# Side-chain replacements at the interface of a nanobody with a flavin reductase

## The starting design and its pose

The starting design is a nanobody (VHH) of 115 residues, modelled against a surface of strands and loops on a flavin reductase from Actinomycetes. Every structure and every judgement of binding given here is computed, and none is measured.

Target sequence: MAEPAPQPRPVEPGRFRAVMSRFATGVAVVTCVQERFDHAMTANSFTSVSLDPPLVLVCVENDSRFHEAITAAGAWSVSVLDAGSAGRARWFATRGRPLVGQFDSTPTTRSALTGALVLDGAIASLDCRTVAVHPAGDHDIVVGEVLDLAAQAAGGDPLLYFGSRFRGLAPES

Starting design: EVQLVESGGGLVQAGESLRLSCAASGSTLSNQPAGWYRQPPGKQREGVAAILRSGEIYYAESVKGRFAISKANAKNTVYLQMNSLRPEDTAVYYCKVTIDDLPYWGQGTQVTVSS

A model of the two together, with the target as the first chain:
Amino acid sequence: MAEPAPQPRPVEPGRFRAVMSRFATGVAVVTCVQERFDHAMTANSFTSVSLDPPLVLVCVENDSRFHEAITAAGAWSVSVLDAGSAGRARWFATRGRPLVGQFDSTPTTRSALTGALVLDGAIASLDCRTVAVHPAGDHDIVVGEVLDLAAQAAGGDPLLYFGSRFRGLAPES
Amino acid sequence: EVQLVESGGGLVQAGESLRLSCAASGSTLSNQPAGWYRQPPGKQREGVAAILRSGEIYYAESVKGRFAISKANAKNTVYLQMNSLRPEDTAVYYCKVTIDDLPYWGQGTQVTVSS
Repeated sequence: MAEPAPQPRPVEPGRFRAVMSRFATGVAVVTCVQERFDHAMTANSFTSVSLDPPLVLVCVENDSRFHEAITAAGAWSVSVLDAGSAGRARWFATRGRPLVGQFDSTPTTRSALTGALVLDGAIASLDCRTVAVHPAGDHDIVVGEVLDLAAQAAGGDPLLYFGSRFRGLAPES
Repeated sequence: EVQLVESGGGLVQAGESLRLSCAASGSTLSNQPAGWYRQPPGKQREGVAAILRSGEIYYAESVKGRFAISKANAKNTVYLQMNSLRPEDTAVYYCKVTIDDLPYWGQGTQVTVSS
């Protein structure tokens, strides 16, 4: 008589994070407005989805203040961070930061398209309208249609995330 | 080189109107997204109005119904008609045009609305 196959063990969250940290990403701040308050979340789970229609996505943890805000807002902006912005990236990733005043030290411009704050100095920015939300474990995949976008003129290096640390591009050779 | 020059600002009384112009040189505005932004004293810059490549137009809630953005491609110029001005509209106004996905900004024109 054959024994039943052993059940596979789930990959532990710590191992998952450690291995996935080897996948280098850019870093963005996603912003929206809910009930007249500005909300922000640092994300490295931002990516393009489609050229036609122009779609992007961001993954948002279900157990977060930002998840409620972006779901209710239906419109949001993305600020792709430059190499000098590790401090901003850490700030908007900090749980428990005050809702009022969190942008006081950050120069911003309010988008006419989304109502959200766009960080001045971003190497790229996008204004998005939510077109789909897909449940995915402990996150939702929020898909947005890009209403407008812009890139900073040449000379801006990106902030990178690799090995669970903020990094920059290597010097040019 | 792309350059944007705003004009038409000044000092006016509440309830009056102004028309801002943003003349572009070094590239054509045809089918390019354009917008107007303002920076009130002591506050961060905020979007006022935008025209997308599609021709769709957006306004900030604070100016909806009072301001109108338009574009005259033959004159290579973006306009902002500002009616029923309020002291809260006092700001430096900037035009922005996106050309080949690069943003260009004008130098700004001061609008001051006295009560």

Residues are numbered sequentially along each chain, not by an antibody scheme.

The nanobody meets the target with its framework as well as its complementarity-determining regions (CDRs). In the framework, Tyr37, Gln44, Arg45 and Gly47 lie along target residues Thr106 to Arg110. Binder Arg45 and Gly47 form main-chain hydrogen bonds with target Arg110, and Arg45 also makes a salt bridge with target Asp120. In CDR2, Leu52 and Tyr58 rest against target Leu113, with Leu52 also reaching target Leu147 and Asp148. In CDR3, Asp101, Leu102 and Pro103 follow the target strand from Leu149 to Ala151.

Each design below is made from, and compared with, the best design up to that point, called the parent.

## CDR2 and CDR3

When introduced into the starting design, Tyr58Leu/Tyr59Lys is predicted to impair binding severely. In the parent, binder Tyr58 lies against target Leu113, while its neighbour Tyr59 only grazes target Ala112. The replacements remove both aromatic rings and add a positive charge, and the variant cannot be placed reliably on the target. Leucine may cover this nonpolar patch less well than a flat ring does, but its effect cannot be separated from that of the lysine. Neither replacement is kept.

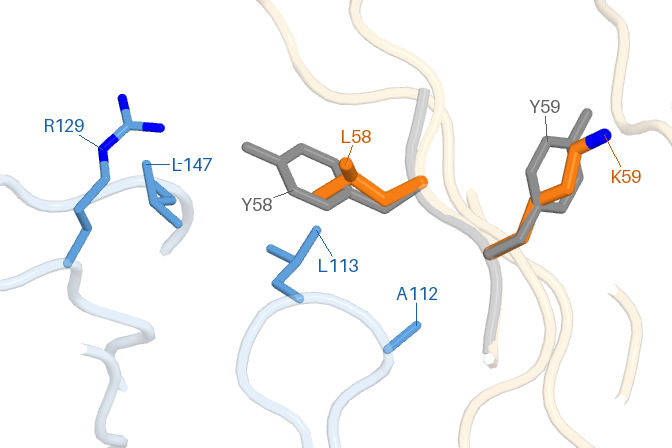
Tyr58Leu/Tyr59Lys is laid onto the parent's pose, with old side chains in gray, new ones in orange, and target Ala112, Leu113, Arg129 and Leu147 in blue. Here and below, any dashes link polar atoms that lie close in one sampled model; the text counts only contacts that most of the models share.

The predicted affinity of the Tyr58Phe/Leu102Lys design comes out behind that of the parent. Binder Tyr58 and Leu102 originally contact target Leu113 and Ala151, respectively. Phenylalanine keeps the ring and drops only the hydroxyl, whereas lysine brings a charge to a position that lay against a small nonpolar residue. The lysine is the larger chemical change, but with no dependable pose for the variant, the loss cannot be assigned to either replacement. The starting design remains the parent.

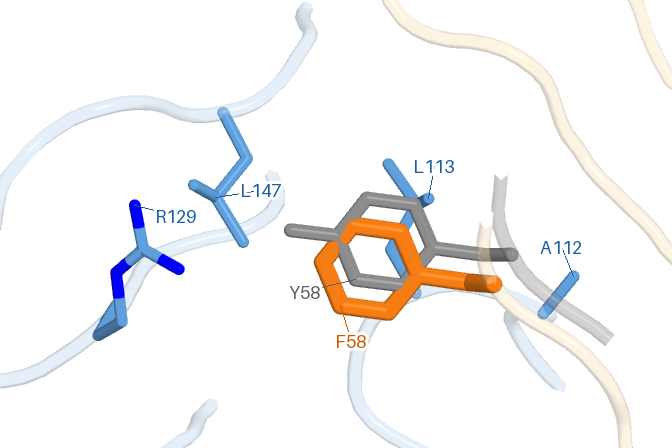
The Tyr58Phe replacement is shown with target Ala112, Leu113, Arg129 and Leu147.

The Tyr58Phe/Pro103Phe design is computed to be a worse binder of the target than the parent. Binder Pro103 sits against target Ala150 and Ala151 in the parent, and its ring restricts the CDR3 backbone. Phenylalanine lifts that restriction and needs more room, which could disturb the loop. Again no trustworthy pose emerges, so the new contacts are unknown and a contribution from position 58 cannot be excluded. The pair is set aside.

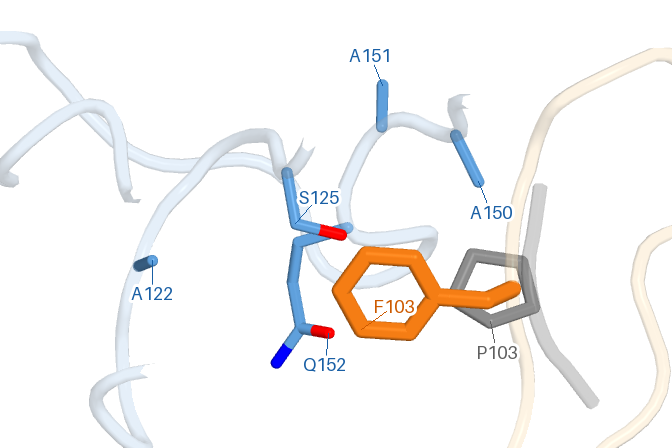
The Pro103Phe replacement is shown with target Ala122, Ser125, Ala150, Ala151 and Gln152.

If the binder is given Asp101Glu, it is expected to bind the target better. At this CDR3 position, aspartate and glutamate both lie against target Leu149 and form a main-chain hydrogen bond with target Ala151. The charge is preserved and the side chain grows by a methylene group. The extra reach may let the carboxylate settle more comfortably, although the unchanged contacts do not explain the gain. Glu101 is carried forward.

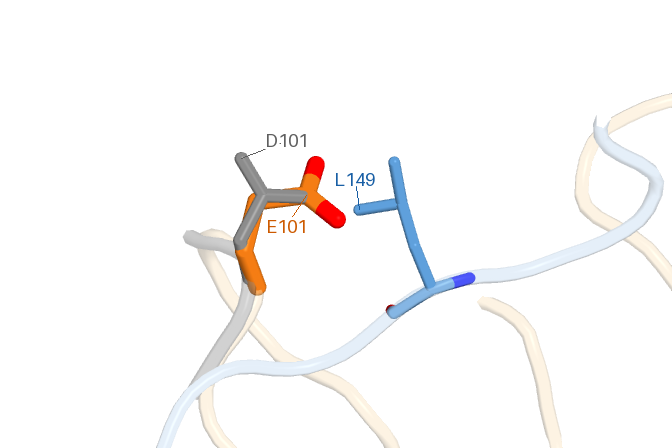
Asp101Glu is shown beside target Leu149.

## The loops facing target Leu113 and the Leu147 to Ala151 strand

In models of the complex, the Pro33Ala design binds more favorably than the parent. Binder position 33 lies in CDR1 and makes only glancing contact with target Asp148, both before and after the replacement. Alanine is small, like proline, but frees the backbone and restores its amide hydrogen. The benefit may therefore lie in how the loop can settle, since no new contact accounts for it. Ala33 joins Glu101 in the parent.

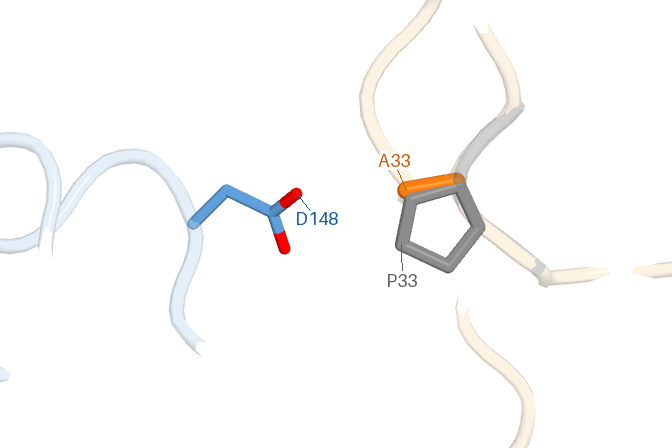
Pro33Ala is shown beside target Asp148.

Introducing Tyr58Glu into this parent is predicted to weaken binding greatly. Binder Tyr58 now both covers target Leu113 and forms a hydrogen bond with target Arg129. Glutamate could in principle pair with that arginine, yet the variant has no well-defined position on the target. A reasonable inference is that the ring's packing matters here, and that an opposite charge near Arg129 cannot substitute for it. Tyr58 is retained.

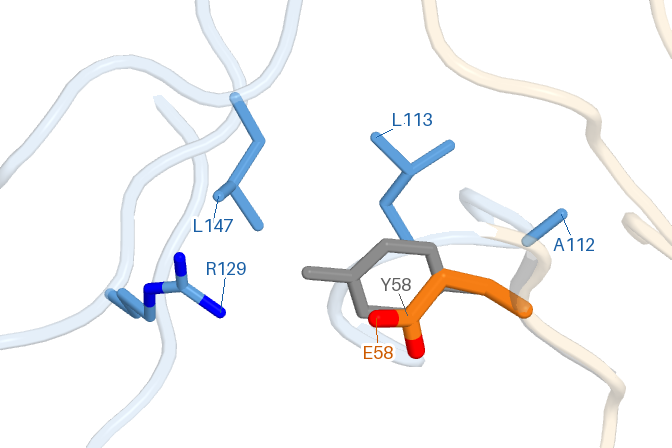
Tyr58Glu is laid onto the parent's pose among target Ala112, Leu113, Arg129 and Leu147.

Set against the parent, the Glu101Leu design falls behind in computed affinity. The hydrogen bond from binder residue 101 to target Ala151 survives, which is unsurprising for a bond between main chains, so the contacts leave the loss unexplained. Glutamate has now outperformed both a shorter acid and a nonpolar residue, suggesting that length and charge each play a part. Glu101 stays.

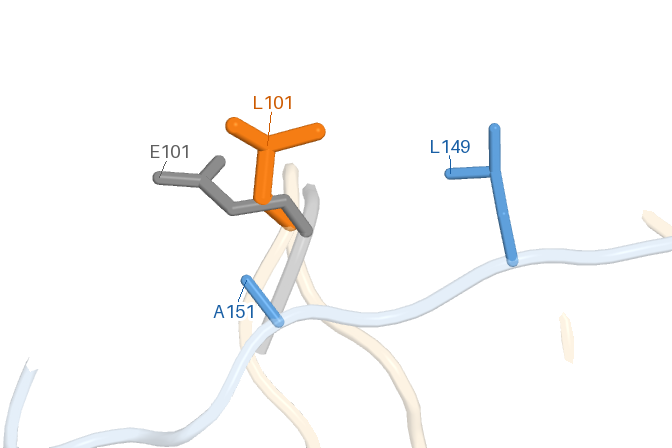
Glu101Leu is shown with target Leu149 and Ala151.

Against this target, the Tyr58Arg/Pro103Gly design is predicted to be a poorer binder than the parent. Binder Arg58 still contacts target Leu113 and forms a hydrogen bond to its backbone, but the bond to target Arg129 is gone. Also lost are the salt bridge from binder Glu56 to Arg129 and the packing of binder Leu52 against target Leu147. In CDR3, Gly103 trades proline's contact with target Ala150 for a main-chain hydrogen bond to Ala151, while binder Leu102 and Tyr104 come to rest on target Ala151 and Ala153, respectively. A positive charge beside Arg129 may unsettle CDR2, and glycine may loosen CDR3. Neither replacement is adopted.

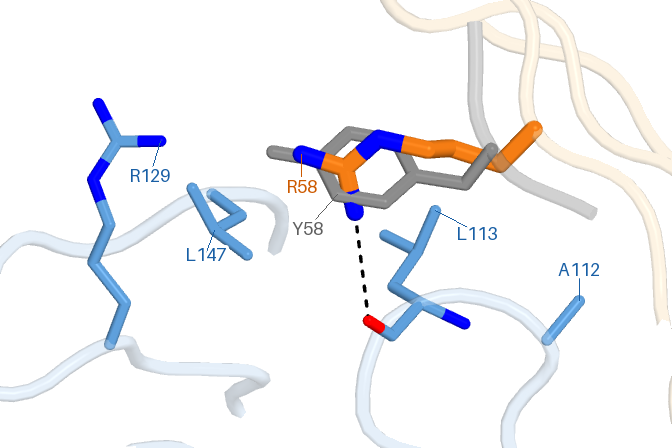
The Tyr58Arg replacement is shown with target Ala112, Leu113, Arg129 and Leu147.

In the modelled complex, the Ala33Lys design binds far less favorably than the parent. Where binder Ala33 only brushes target Asp148, lysine presses against it and forms a salt bridge. Elsewhere, binder Pro103 loses its contact with target Ala150. The long side chain may need more space than this part of the interface offers, shifting the binder at a cost that the charge pair does not repay. Ala33 is kept.

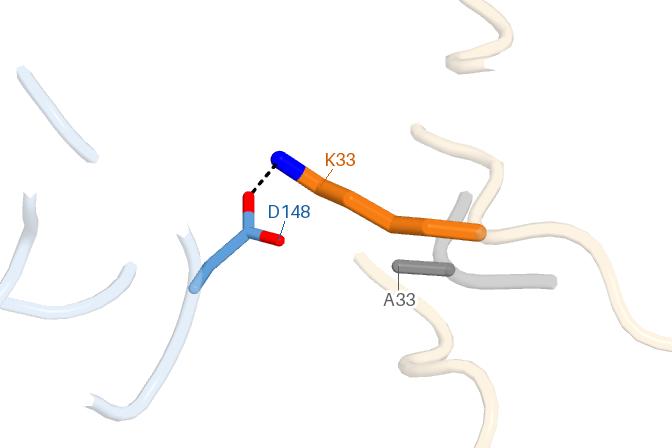
Ala33Lys is shown beside target Asp148.

## Outer CDR1 and the neighbouring contact loops

Given Asn31Asp/Gln32Gly, the binder is expected to bind the target better. Neither CDR1 position holds a lasting contact with the target before or after the change, so direct interactions do not explain the result. Aspartate adds a negative charge and glycine allows backbone angles that other residues disfavor, either of which might alter the loop leading into Ala33. The replacements are carried forward together, with their separate contributions unknown.

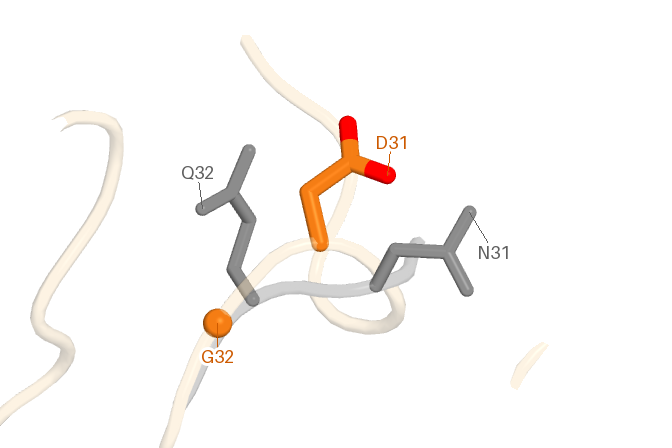
Asn31Asp/Gln32Gly is shown with no target residue near enough to be drawn.

When introduced into the new parent, Glu56Asp/Pro103Trp sharply impairs predicted binding. The shorter Asp56 in CDR2 loses the salt bridge that glutamate makes with target Arg129. Nearby, binder Tyr58 loses its hydrogen bond to Arg129, and binder Ala50 and Leu52 part from target Leu113 and Leu147, respectively.

Binder Trp103, by contrast, extends beyond proline's contact with target Ala150 to Ala122, Ala124, Ser125, Ala151 and Gln152, and forms main-chain hydrogen bonds with target Ala151 and Ala153. Binder Leu102 also meets Ala151, Gln44 bonds to the backbone of target Phe103, and Arg45 regains its salt bridge with target Asp120. These gains apparently do not compensate for the disruption at CDR2, although either replacement could be its cause. The parent is unchanged.

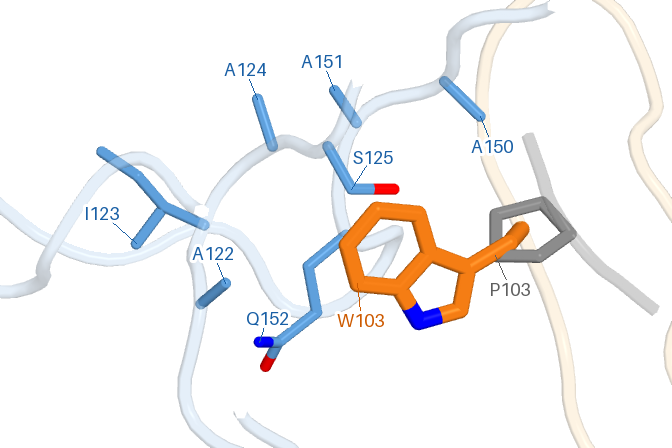
The Pro103Trp replacement is shown with target Ala122 to Ser125 and Ala150 to Gln152.

The predicted affinity of the Ala50Gln/Tyr58Ser design comes out far behind the parent's. In the parent, binder Ala50 and Tyr58 both contact target Leu113, and the tyrosine also lies against target Leu147 and bonds to Arg129. Glutamine puts a larger, polar group where a methyl group sat, and serine removes the ring. No reliable pose results. Both changes plausibly spoil the fit to the target leucines, and neither is kept.

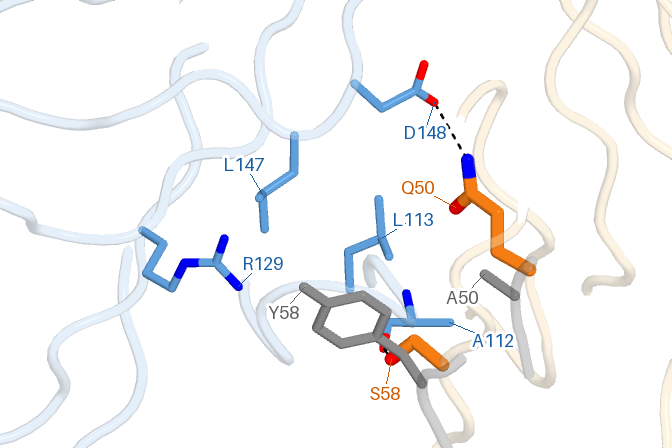
Ala50Gln/Tyr58Ser is shown with target Ala112, Leu113, Arg129, Leu147 and Asp148.

The Leu29Ser/Tyr58Phe design is modelled as a better binder of the target than the parent. Binder Phe58 remains against target Leu113 and Leu147 while giving up the hydrogen bond to Arg129, which suggests that the hydroxyl is dispensable in this setting. Position 29 in CDR1 has no persistent target contact as either leucine or serine. Elsewhere, the backbone of binder Ala33 gains a hydrogen bond to target Asp148, and binder Tyr37 meets target Ser111 and bonds to the backbone of Ala112. Tyr58Phe appeared earlier in unfavorable designs, with other partners and another parent, so it cannot be credited alone. Both replacements are carried forward.

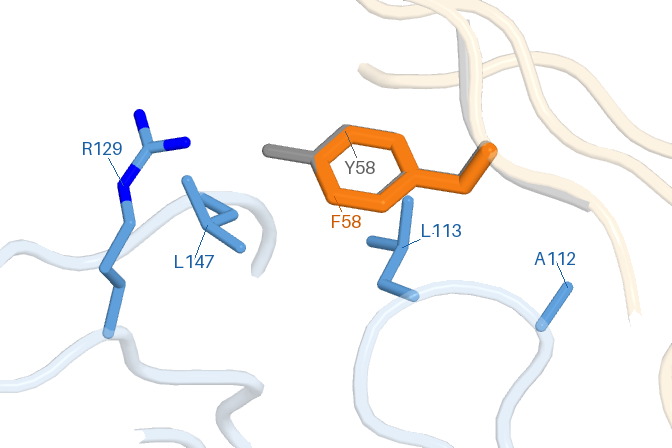
The Tyr58Phe replacement is shown among target Ala112, Leu113, Arg129 and Leu147.

If the binder is given Ser30Glu, its predicted binding is about the same. Neither side chain at this CDR1 position engages the target consistently, and the added charge probably faces solvent. The parent keeps Ser30.

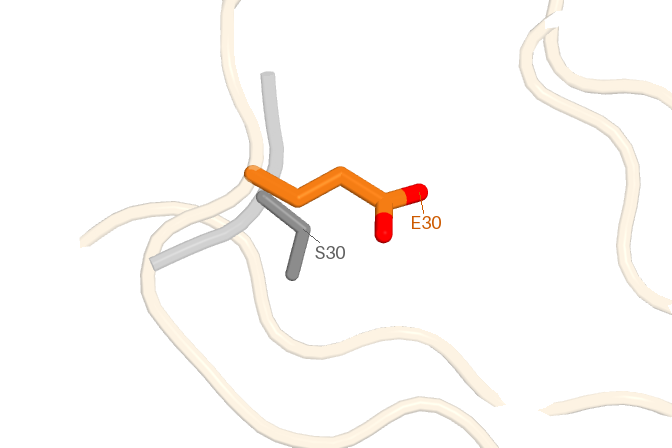
Ser30Glu is shown with no target residue close enough to appear.

In models of the complex, the Ala34Leu/Ile99Asp design binds about as favorably as the parent. The pair adds bulk in CDR1 and exchanges a nonpolar residue for an acid in CDR3. Neither position is in sustained contact with the target in either design, which may be why such substantial changes are tolerated. They are not carried forward.

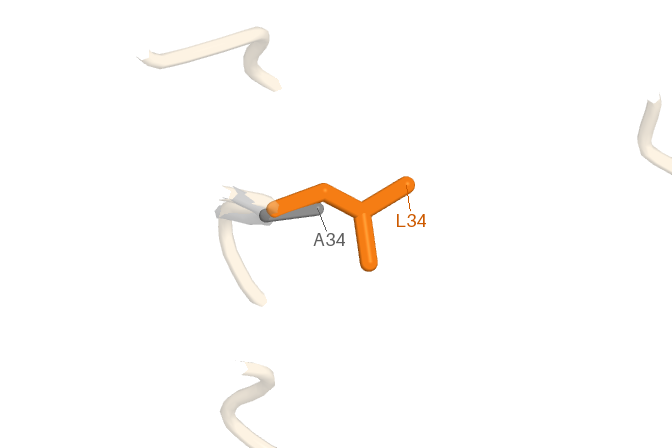
The Ala34Leu replacement is shown with no target residue within drawing range.

When introduced into the parent, Ala34Leu/Pro103Glu has essentially no effect on predicted binding. Binder residue 34 again makes no lasting target contact. Binder Glu103 preserves proline's contact with target Ala150 and adds a main-chain hydrogen bond with Ala151, which binder Leu102 now also touches. However, binder Thr98 loses its hydrogen bond to target Asp148. The gains and the loss may roughly cancel, and the parent is retained.

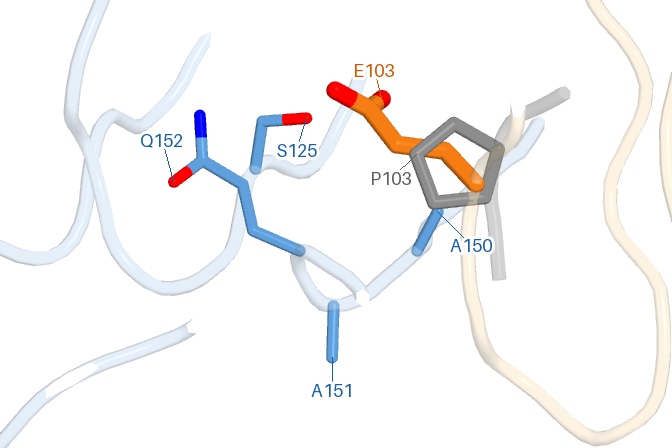
The Pro103Glu replacement is shown with target Ser125, Ala150, Ala151 and Gln152.

## The interface as a whole

The best design carries Leu29Ser/Asn31Asp/Gln32Gly/Pro33Ala/Tyr58Phe/Asp101Glu. It is predicted to bind far better than the starting design, and its interface is modelled with confidence.

Final design: EVQLVESGGGLVQAGESLRLSCAASGSTSSDGAAGWYRQPPGKQREGVAAILRSGEIFYAESVKGRFAISKANAKNTVYLQMNSLRPEDTAVYYCKVTIDELPYWGQGTQVTVSS

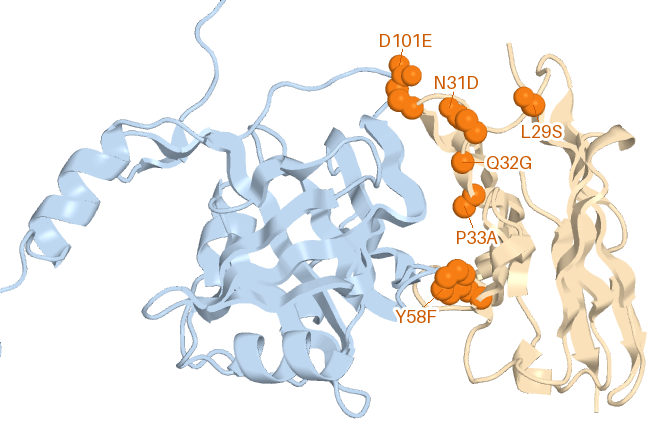
The whole final complex is shown with the target in pale blue, the binder in pale orange, and side chains that differ from the starting design as orange spheres.

The predictions favor a binder whose framework lies along target Pro107 to Ala112, through Tyr37, Gln44, Arg45 and Gly47, although alternatives at these positions are untested. In CDR2, they favor a nonpolar surface over target Leu113 and Leu147, made of a small Ala50, Leu52 and an aromatic ring at position 58, with Glu56 long enough to reach target Arg129. In CDR3, they favor glutamate over aspartate or leucine at position 101, where the main chain bonds to target Ala151. Binder Thr98, Leu102 and Pro103 complete this edge against target Asp148, Ala153 and Ala150, respectively. In CDR1, they favor alanine over proline or lysine at position 33, beside target Asp148. Binder Ser29, Asp31 and Gly32 accompany better predicted binding without steady contacts of their own.

The predictions argue against removing the ring at binder position 58, since every design that does so fares worse. They also counsel caution with glycine or a bulky aromatic residue at position 103, though these appear only alongside other replacements. More broadly, they do not favor a new salt bridge or a broader contact when it comes at the expense of the packing already in place.